Mutations in a minibinder modelled against the phenylalanyl-tRNA synthetase alpha subunit

The binder covered a stretch of beta strands and neighbouring loops on the phenylalanyl-tRNA synthetase alpha subunit, a surface mixing hydrophobic and charged side chains. All structures were modelled, so every effect on binding was a prediction rather than a measurement.

Target sequence: MKKDIQIPEVEGVEMAVVYEYNDIYKTDDWNVYIINKKAIDLEMLVIVSQGFSETKTTSLLRKKLEKLPANSFAKIELIQPELFKLNNRFQVTFFEGNTLYEKTFIFEANTIKEGALRMIDDLNKRGILAK

Starting design, a helical minibinder of 94 residues: DVIQELVEYIKRIIVKMFESPNFPEYLPFLSTKFLKAILEAIKELEDGNEEKYKKVLEELKKVLSDEDLKELENIIERIKRKGITFEEVIKVIQ

Round 1 changed Thr32 to Asn and Leu35 to Phe in the binder's third helix, where they had rested on the target's Ile7 and Leu100, respectively. The predicted complex was less stable than that of the starting design. Both contacts persisted and Phe35 also reached Ile7, but the binder's Gln4 lost its hydrogen bond to the target's Asn98. The larger ring may have disturbed the fit.

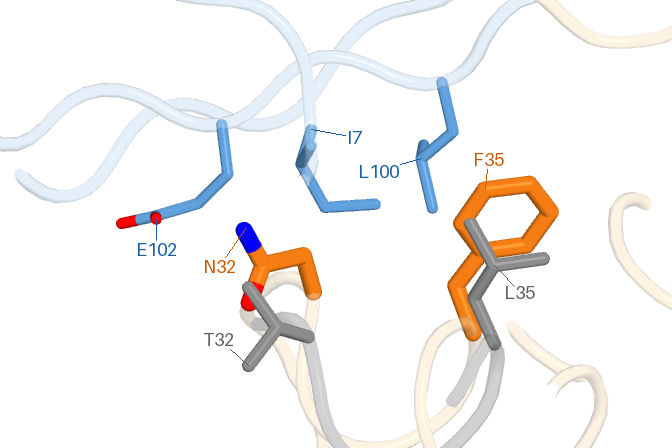
Thr32 to Asn and Leu35 to Phe near the target's Ile7, Leu100 and Glu102, with old side chains gray, new ones orange and target residues blue. In every panel, a dashed line is a polar contact in that particular model; the text goes by what most predictions agree on, which may be fewer bonds.

Round 2 combined Lys11 to Ser, in the first helix, with Val92 to Ile, in the sixth. The original residues lay against the target's Phe95 and Asn98, respectively. The pair impaired predicted binding. Ser11 still met Phe95, but Ile92 only grazed Asn98 and the Gln4 hydrogen bond again disappeared, suggesting a looser hold on that target loop.

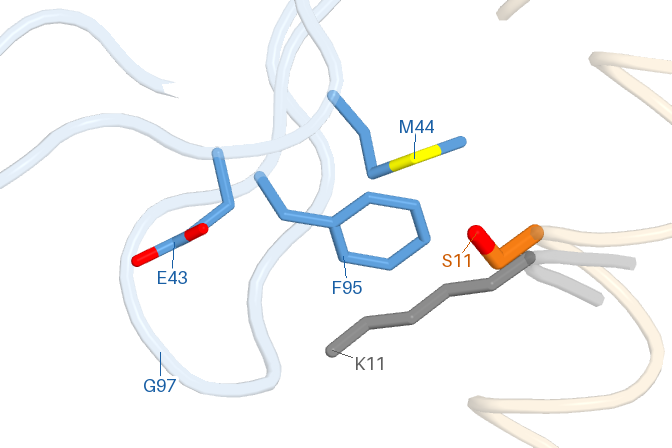
Lys11 to Ser near the target's Met44, Phe95 and Gly97.

Round 3 changed Thr32 to Val, at the contact with the target's Ile7. The variant was predicted to bind about as strongly as the starting design and was not kept. Val32 touched the target's Ile7 and Glu102. Valine resembles threonine in shape, so the hydroxyl seemed dispensable at this stage.

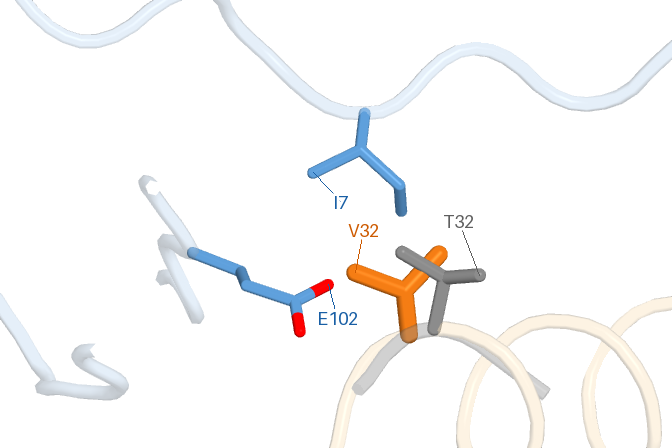
Thr32 to Val beside the target's Ile7 and Glu102.

Round 4 paired Gln4 to His with Phe18 to Glu, both in the first helix. Gln4 had hydrogen-bonded to the target's Asn98, while Phe18 lay across its Val46, Val48, Arg62, Lys63 and Lys64. The models indicated a probable impairment. His4 found no lasting partner, and Glu18 kept only Val46 and a backbone hydrogen bond to Arg62. A carboxylate probably covered the patch poorly despite the nearby positive charges, though His4 may have contributed.

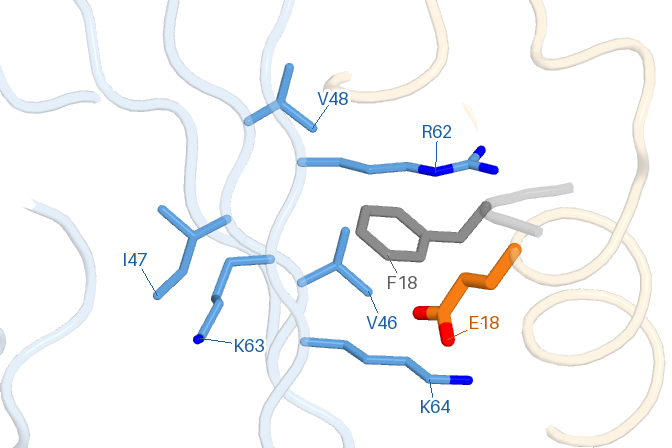
Phe18 to Glu among the target's Val46, Val48, Arg62, Lys63 and Lys64.

Round 5 changed Glu19 to Asp and Phe23 to Gln. Glu19 had formed a salt bridge with the target's Lys64, and Phe23, in the second helix, had covered its Val48, Leu60 and Arg62. With these mutations, the modelled complex appeared less stable than the starting one. Asp19 preserved the bridge, whereas Gln23 made no consistent contact, making lost aromatic packing the likelier cause.

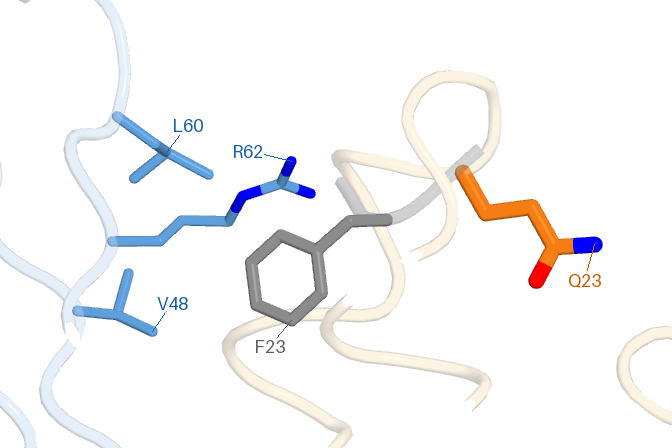
Phe23 to Gln near the target's Val48, Leu60 and Arg62.

Round 6 changed Val15 to Glu in the first helix, where the valine had touched the target's Met44. The mutation boosted predicted binding, and the variant became the best design so far. Glu15 retained Met44 and added a salt bridge to the target's Lys64, which apparently outweighed repulsion from its nearby Glu66.

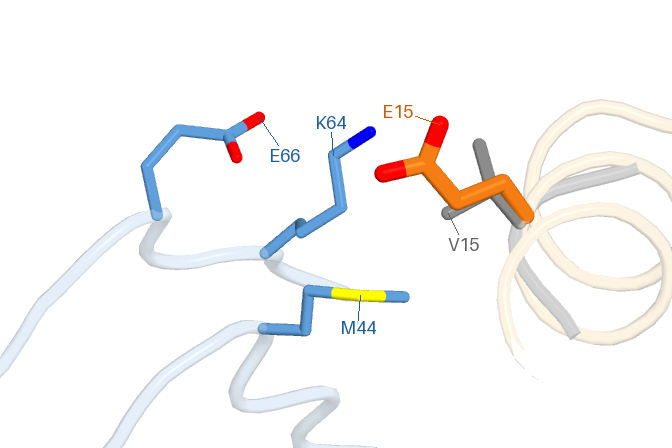
Val15 to Glu beside the target's Met44, Lys64 and Glu66.

Round 7 introduced Leu39 to Phe and Glu40 to Asp in the third helix. Leu39 had leaned on the target's Ile5, which Glu40 by then only brushed. The variant was expected to bind less strongly than the best design so far. Phe39 stayed on Ile5 and Asp40 had no regular contact, while the binder's Lys36 and Val92 left the target's Ile7 and Asn98, respectively. The bulkier ring may have displaced neighbouring contacts.

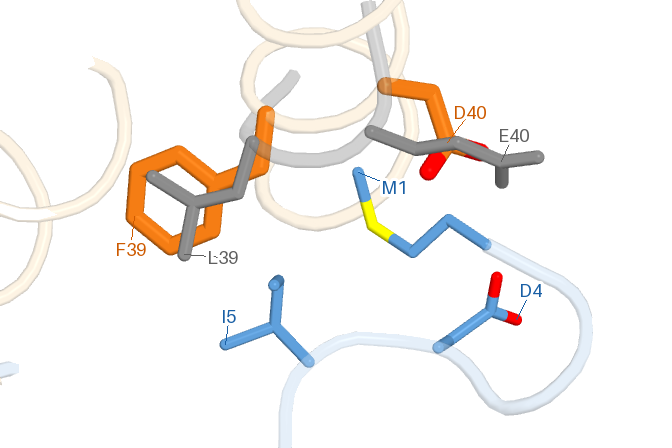
Leu39 to Phe and Glu40 to Asp near the target's Met1, Asp4 and Ile5.

Round 8 changed Phe18 to Met, replacing the ring that now covered the target's Val46, Arg62, Lys63 and Lys64. The prediction was a probable impairment. Met18 kept most of these partners but not Lys64, and the binder's Glu19 lost its bridge to that lysine. A flexible hydrophobic chain seemed a poor substitute for a broad, rigid ring.

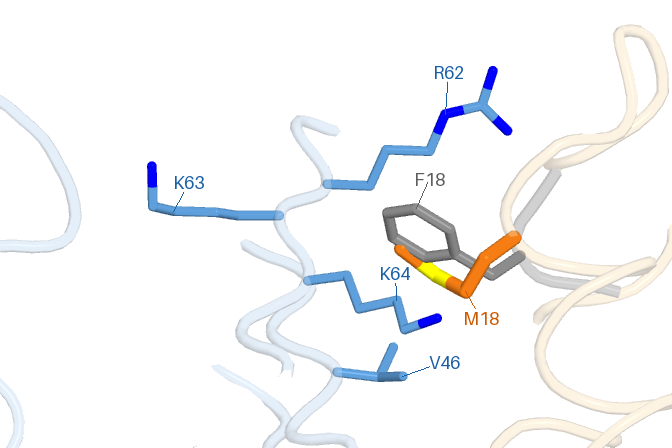
Phe18 to Met among the target's Val46, Arg62, Lys63 and Lys64.

Round 9 changed Phe18 to Ala and Phe23 to Gly. Besides the patch under Phe18, this involved the target's Val48 and Arg62 under Phe23. The computed complex was less stable than that of the best design so far. Both replacements hardly reached the target, and the binder's Ile14 and Leu27 lost the target's Leu100 and Leu60, respectively. Removing the rings probably left the strands poorly covered.

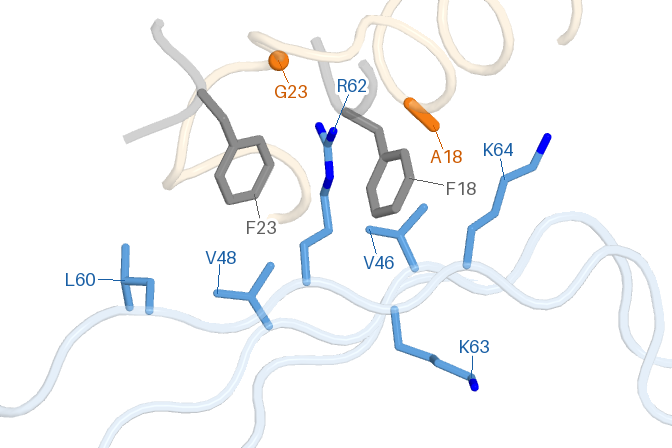
Phe18 to Ala and Phe23 to Gly near the target's Val46, Val48, Leu60, Arg62 and Lys64.

Round 10 changed Phe18 to Leu, again at the target's Val46 and Arg62 to Lys64 stretch. This mutation weakened predicted binding. Leu18 kept the backbone hydrogen bond to Arg62 but packed only against Val46. As with methionine, hydrophobicity alone appeared insufficient without the ring's reach along the target's long basic side chains.

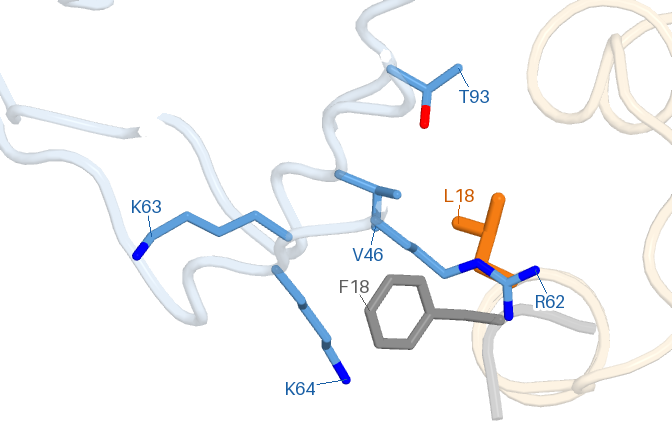
Phe18 to Leu beside the target's Val46, Arg62, Lys63 and Lys64.

Round 11 combined Pro24 to Asp, in the second helix, with Ser31 to Gly, in the following loop. Pro24 no longer contacted the target consistently, and Ser31 skimmed its Gln91, Thr93 and Glu102. The variant was predicted to bind more strongly than the best design so far and replaced it. Asp24 settled against the target's Leu60, while Gly31 remained marginal. The added contact or a more adaptable loop could have helped, but neither mutation was tested alone.

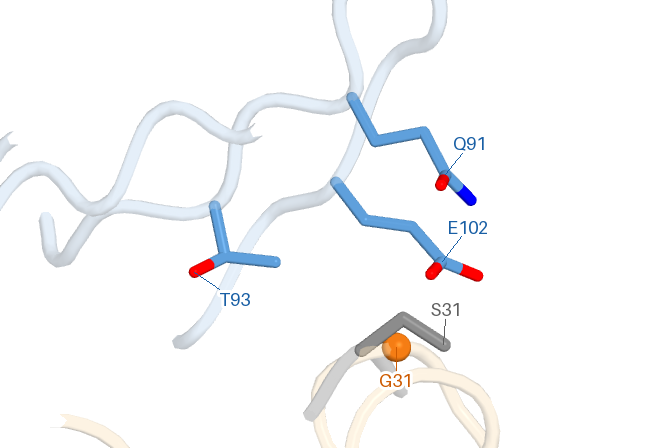
Ser31 to Gly near the target's Gln91, Thr93 and Glu102.

Round 12 paired Glu19 to Leu with Ile93 to Gln. Glu19 had bridged to the target's Lys64, and Ile93, in the sixth helix, had a backbone hydrogen bond to its Thr99. Modelling pointed to a probable impairment. Leu19 merely brushed the target's Arg62, while Gln93 hydrogen-bonded to the backbone of its Asn98 and Leu100. These bonds may not have made up for the lost salt bridge.

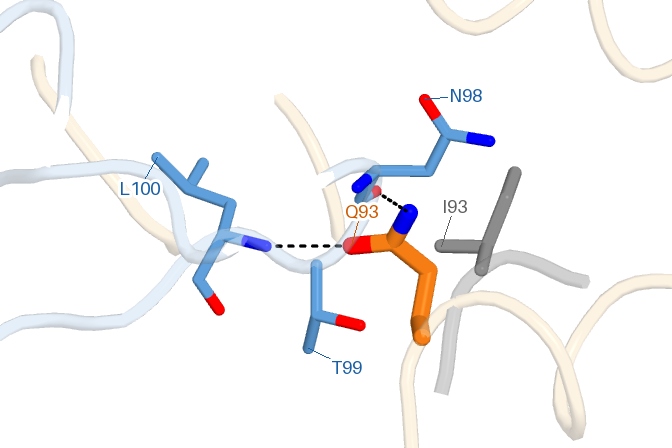
Ile93 to Gln beside the target's Asn98, Thr99 and Leu100.

Round 13 changed Ile10 to Val, in the first helix, and Lys36 to Arg, in the third. Ile10 had only slight contact with the target's Phe95, and Lys36 lay along its Ile5 and Ile7. The modelled complex appeared as stable as that of the best design so far, which was retained. Val10 remained peripheral and Arg36 kept Ile5 but not Ile7, so these conservative mutations seemed to be tolerated.

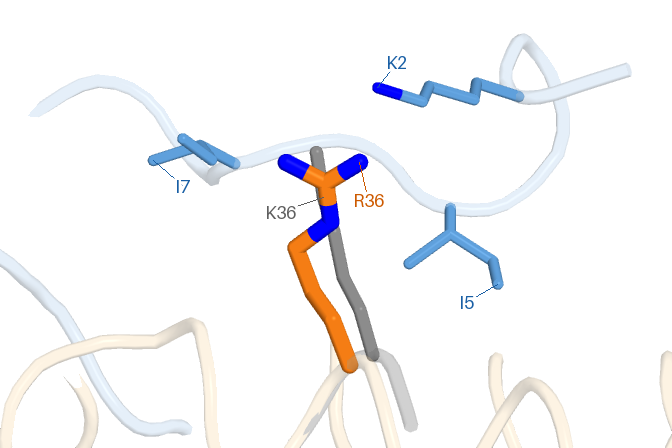
Lys36 to Arg near the target's Lys2, Ile5 and Ile7.

Round 14 introduced Lys43 to Arg, in the third helix, and Ile93 to Met. Lys43 had scarcely reached the target's Lys3, while Ile93 held its backbone bond to the target's Thr99. The pair strengthened predicted binding and was carried forward. Arg43 lay against the target's Lys2 and Ile5 and hydrogen-bonded to the Lys3 backbone, despite sharing the charge of Lys2. Met93 kept the backbone bond, and the binder's Gln94 gained the target's Pro8. Arginine's reach was a plausible explanation, though its effect was not isolated.

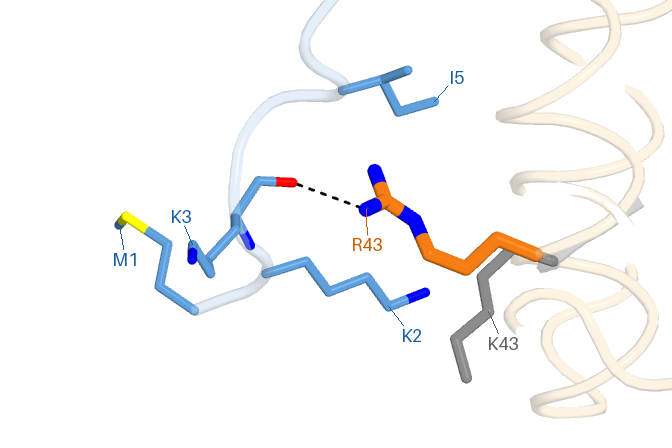
Lys43 to Arg beside the target's Lys2, Lys3 and Ile5.

Round 15 changed Glu15 to Lys and Leu27 to Gly. Glu15 had touched the target's Met44 and bridged to its Lys64, and Leu27, in the second helix, had covered its Val48 and Leu60. The variant was predicted to bind far less strongly than the best design so far. The binder shifted on the target, Lys15 retained only Met44, and Gly27 just grazed Arg62. Charge reversal, lost packing and a more flexible helix could all have contributed.

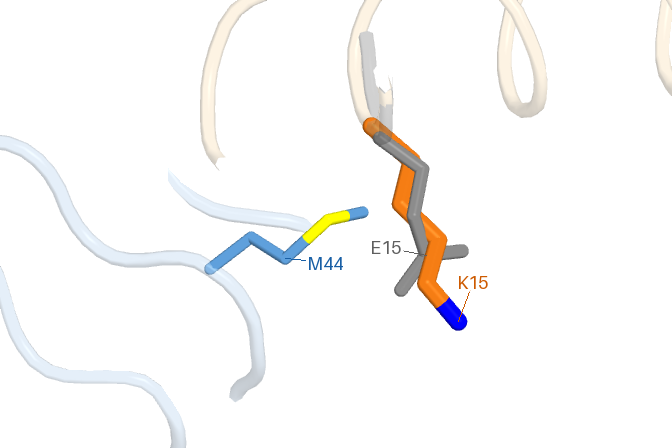
Glu15 to Lys near the target's Met44, with the old binder laid onto the new pose.

Round 16 changed Leu30 to Phe in the loop before the third helix, where the leucine had rested on the target's Val46. The prediction was a probable improvement, and the mutation was kept. Phe30 stayed on Val46, while the binder's Phe18 regained the target's Val48 and Phe23 regained its Leu60, although Leu27 left Val48. The ring may have helped seat the neighbouring phenylalanines.

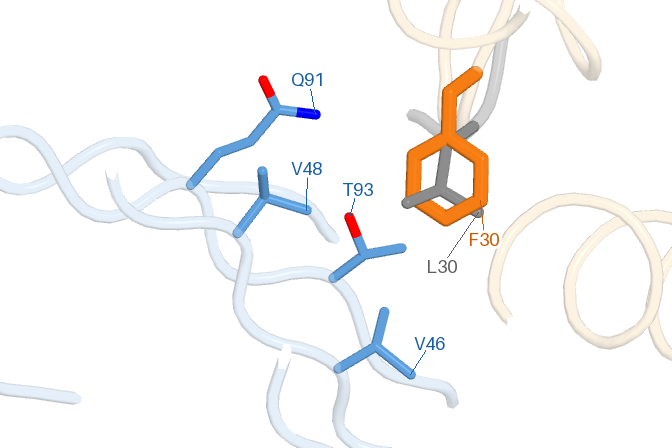
Leu30 to Phe near the target's Val46, Val48, Gln91 and Thr93.

Round 17 changed Asp24 to Asn, at the contact with the target's Leu60. The predicted complex was about as stable as that of the best design so far, so Asp24 stayed. Asn24 touched the same leucine, suggesting that the negative charge mattered little.

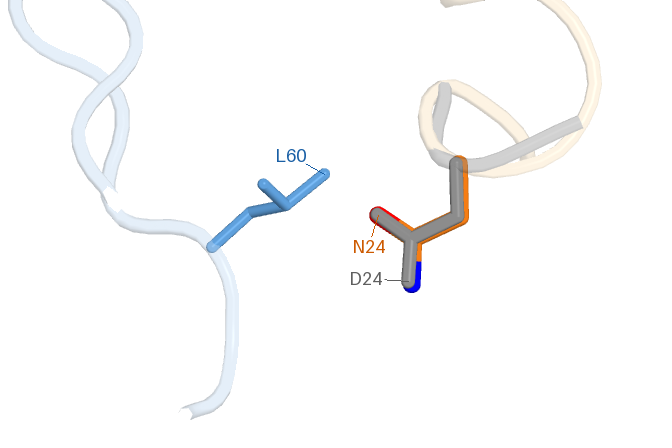
Asp24 to Asn beside the target's Leu60.

The best design overall came from round 16 and carried Val15 to Glu, Pro24 to Asp, Leu30 to Phe, Ser31 to Gly, Lys43 to Arg and Ile93 to Met. It was predicted to bind far better than the starting design, with a confidently modelled interface.

Final design: DVIQELVEYIKRIIEKMFESPNFDEYLPFFGTKFLKAILEAIRELEDGNEEKYKKVLEELKKVLSDEDLKELENIIERIKRKGITFEEVIKVMQ

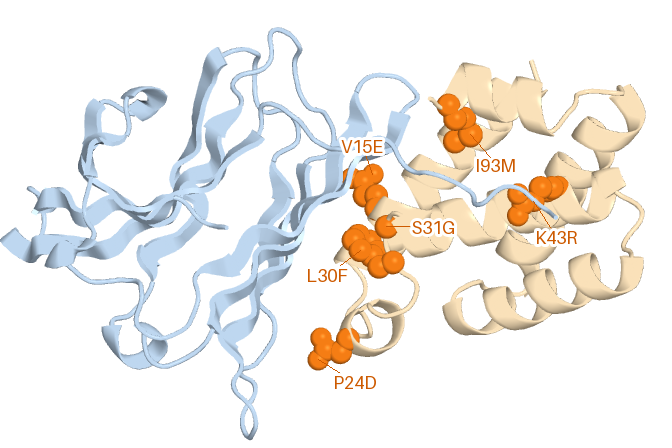
The whole final complex, with the target pale blue, the binder pale orange and side chains differing from the start as orange spheres.

The predictions favored aromatic coverage of the target's Val46, Val48 and Leu60 and its Arg62 to Lys64 stretch, supplied by the binder's Phe18, Phe23 and Phe30. Evidence was clearest at positions 18 and 30, where phenylalanine outperformed leucine in single mutations. They also favored acidic side chains at binder positions 15 and 19, facing the target's Lys64. The binder's Leu27, Leu35 and Leu39 provided aliphatic packing on the target's Leu60, Leu100 and Ile5, respectively, while Arg43 reached its N-terminal backbone and Gln4 and Val92 held its Asn98. Binder position 24 accepted Asp or Asn, and position 32 accepted Thr or Val.

The models argued against replacing the binder's Phe18, even with methionine or leucine. On the weaker evidence of paired mutations, they also disfavored small or polar residues at position 23, glycine at 27, losing the acid at 15 or 19, and enlarging Leu35 or Leu39 to phenylalanine.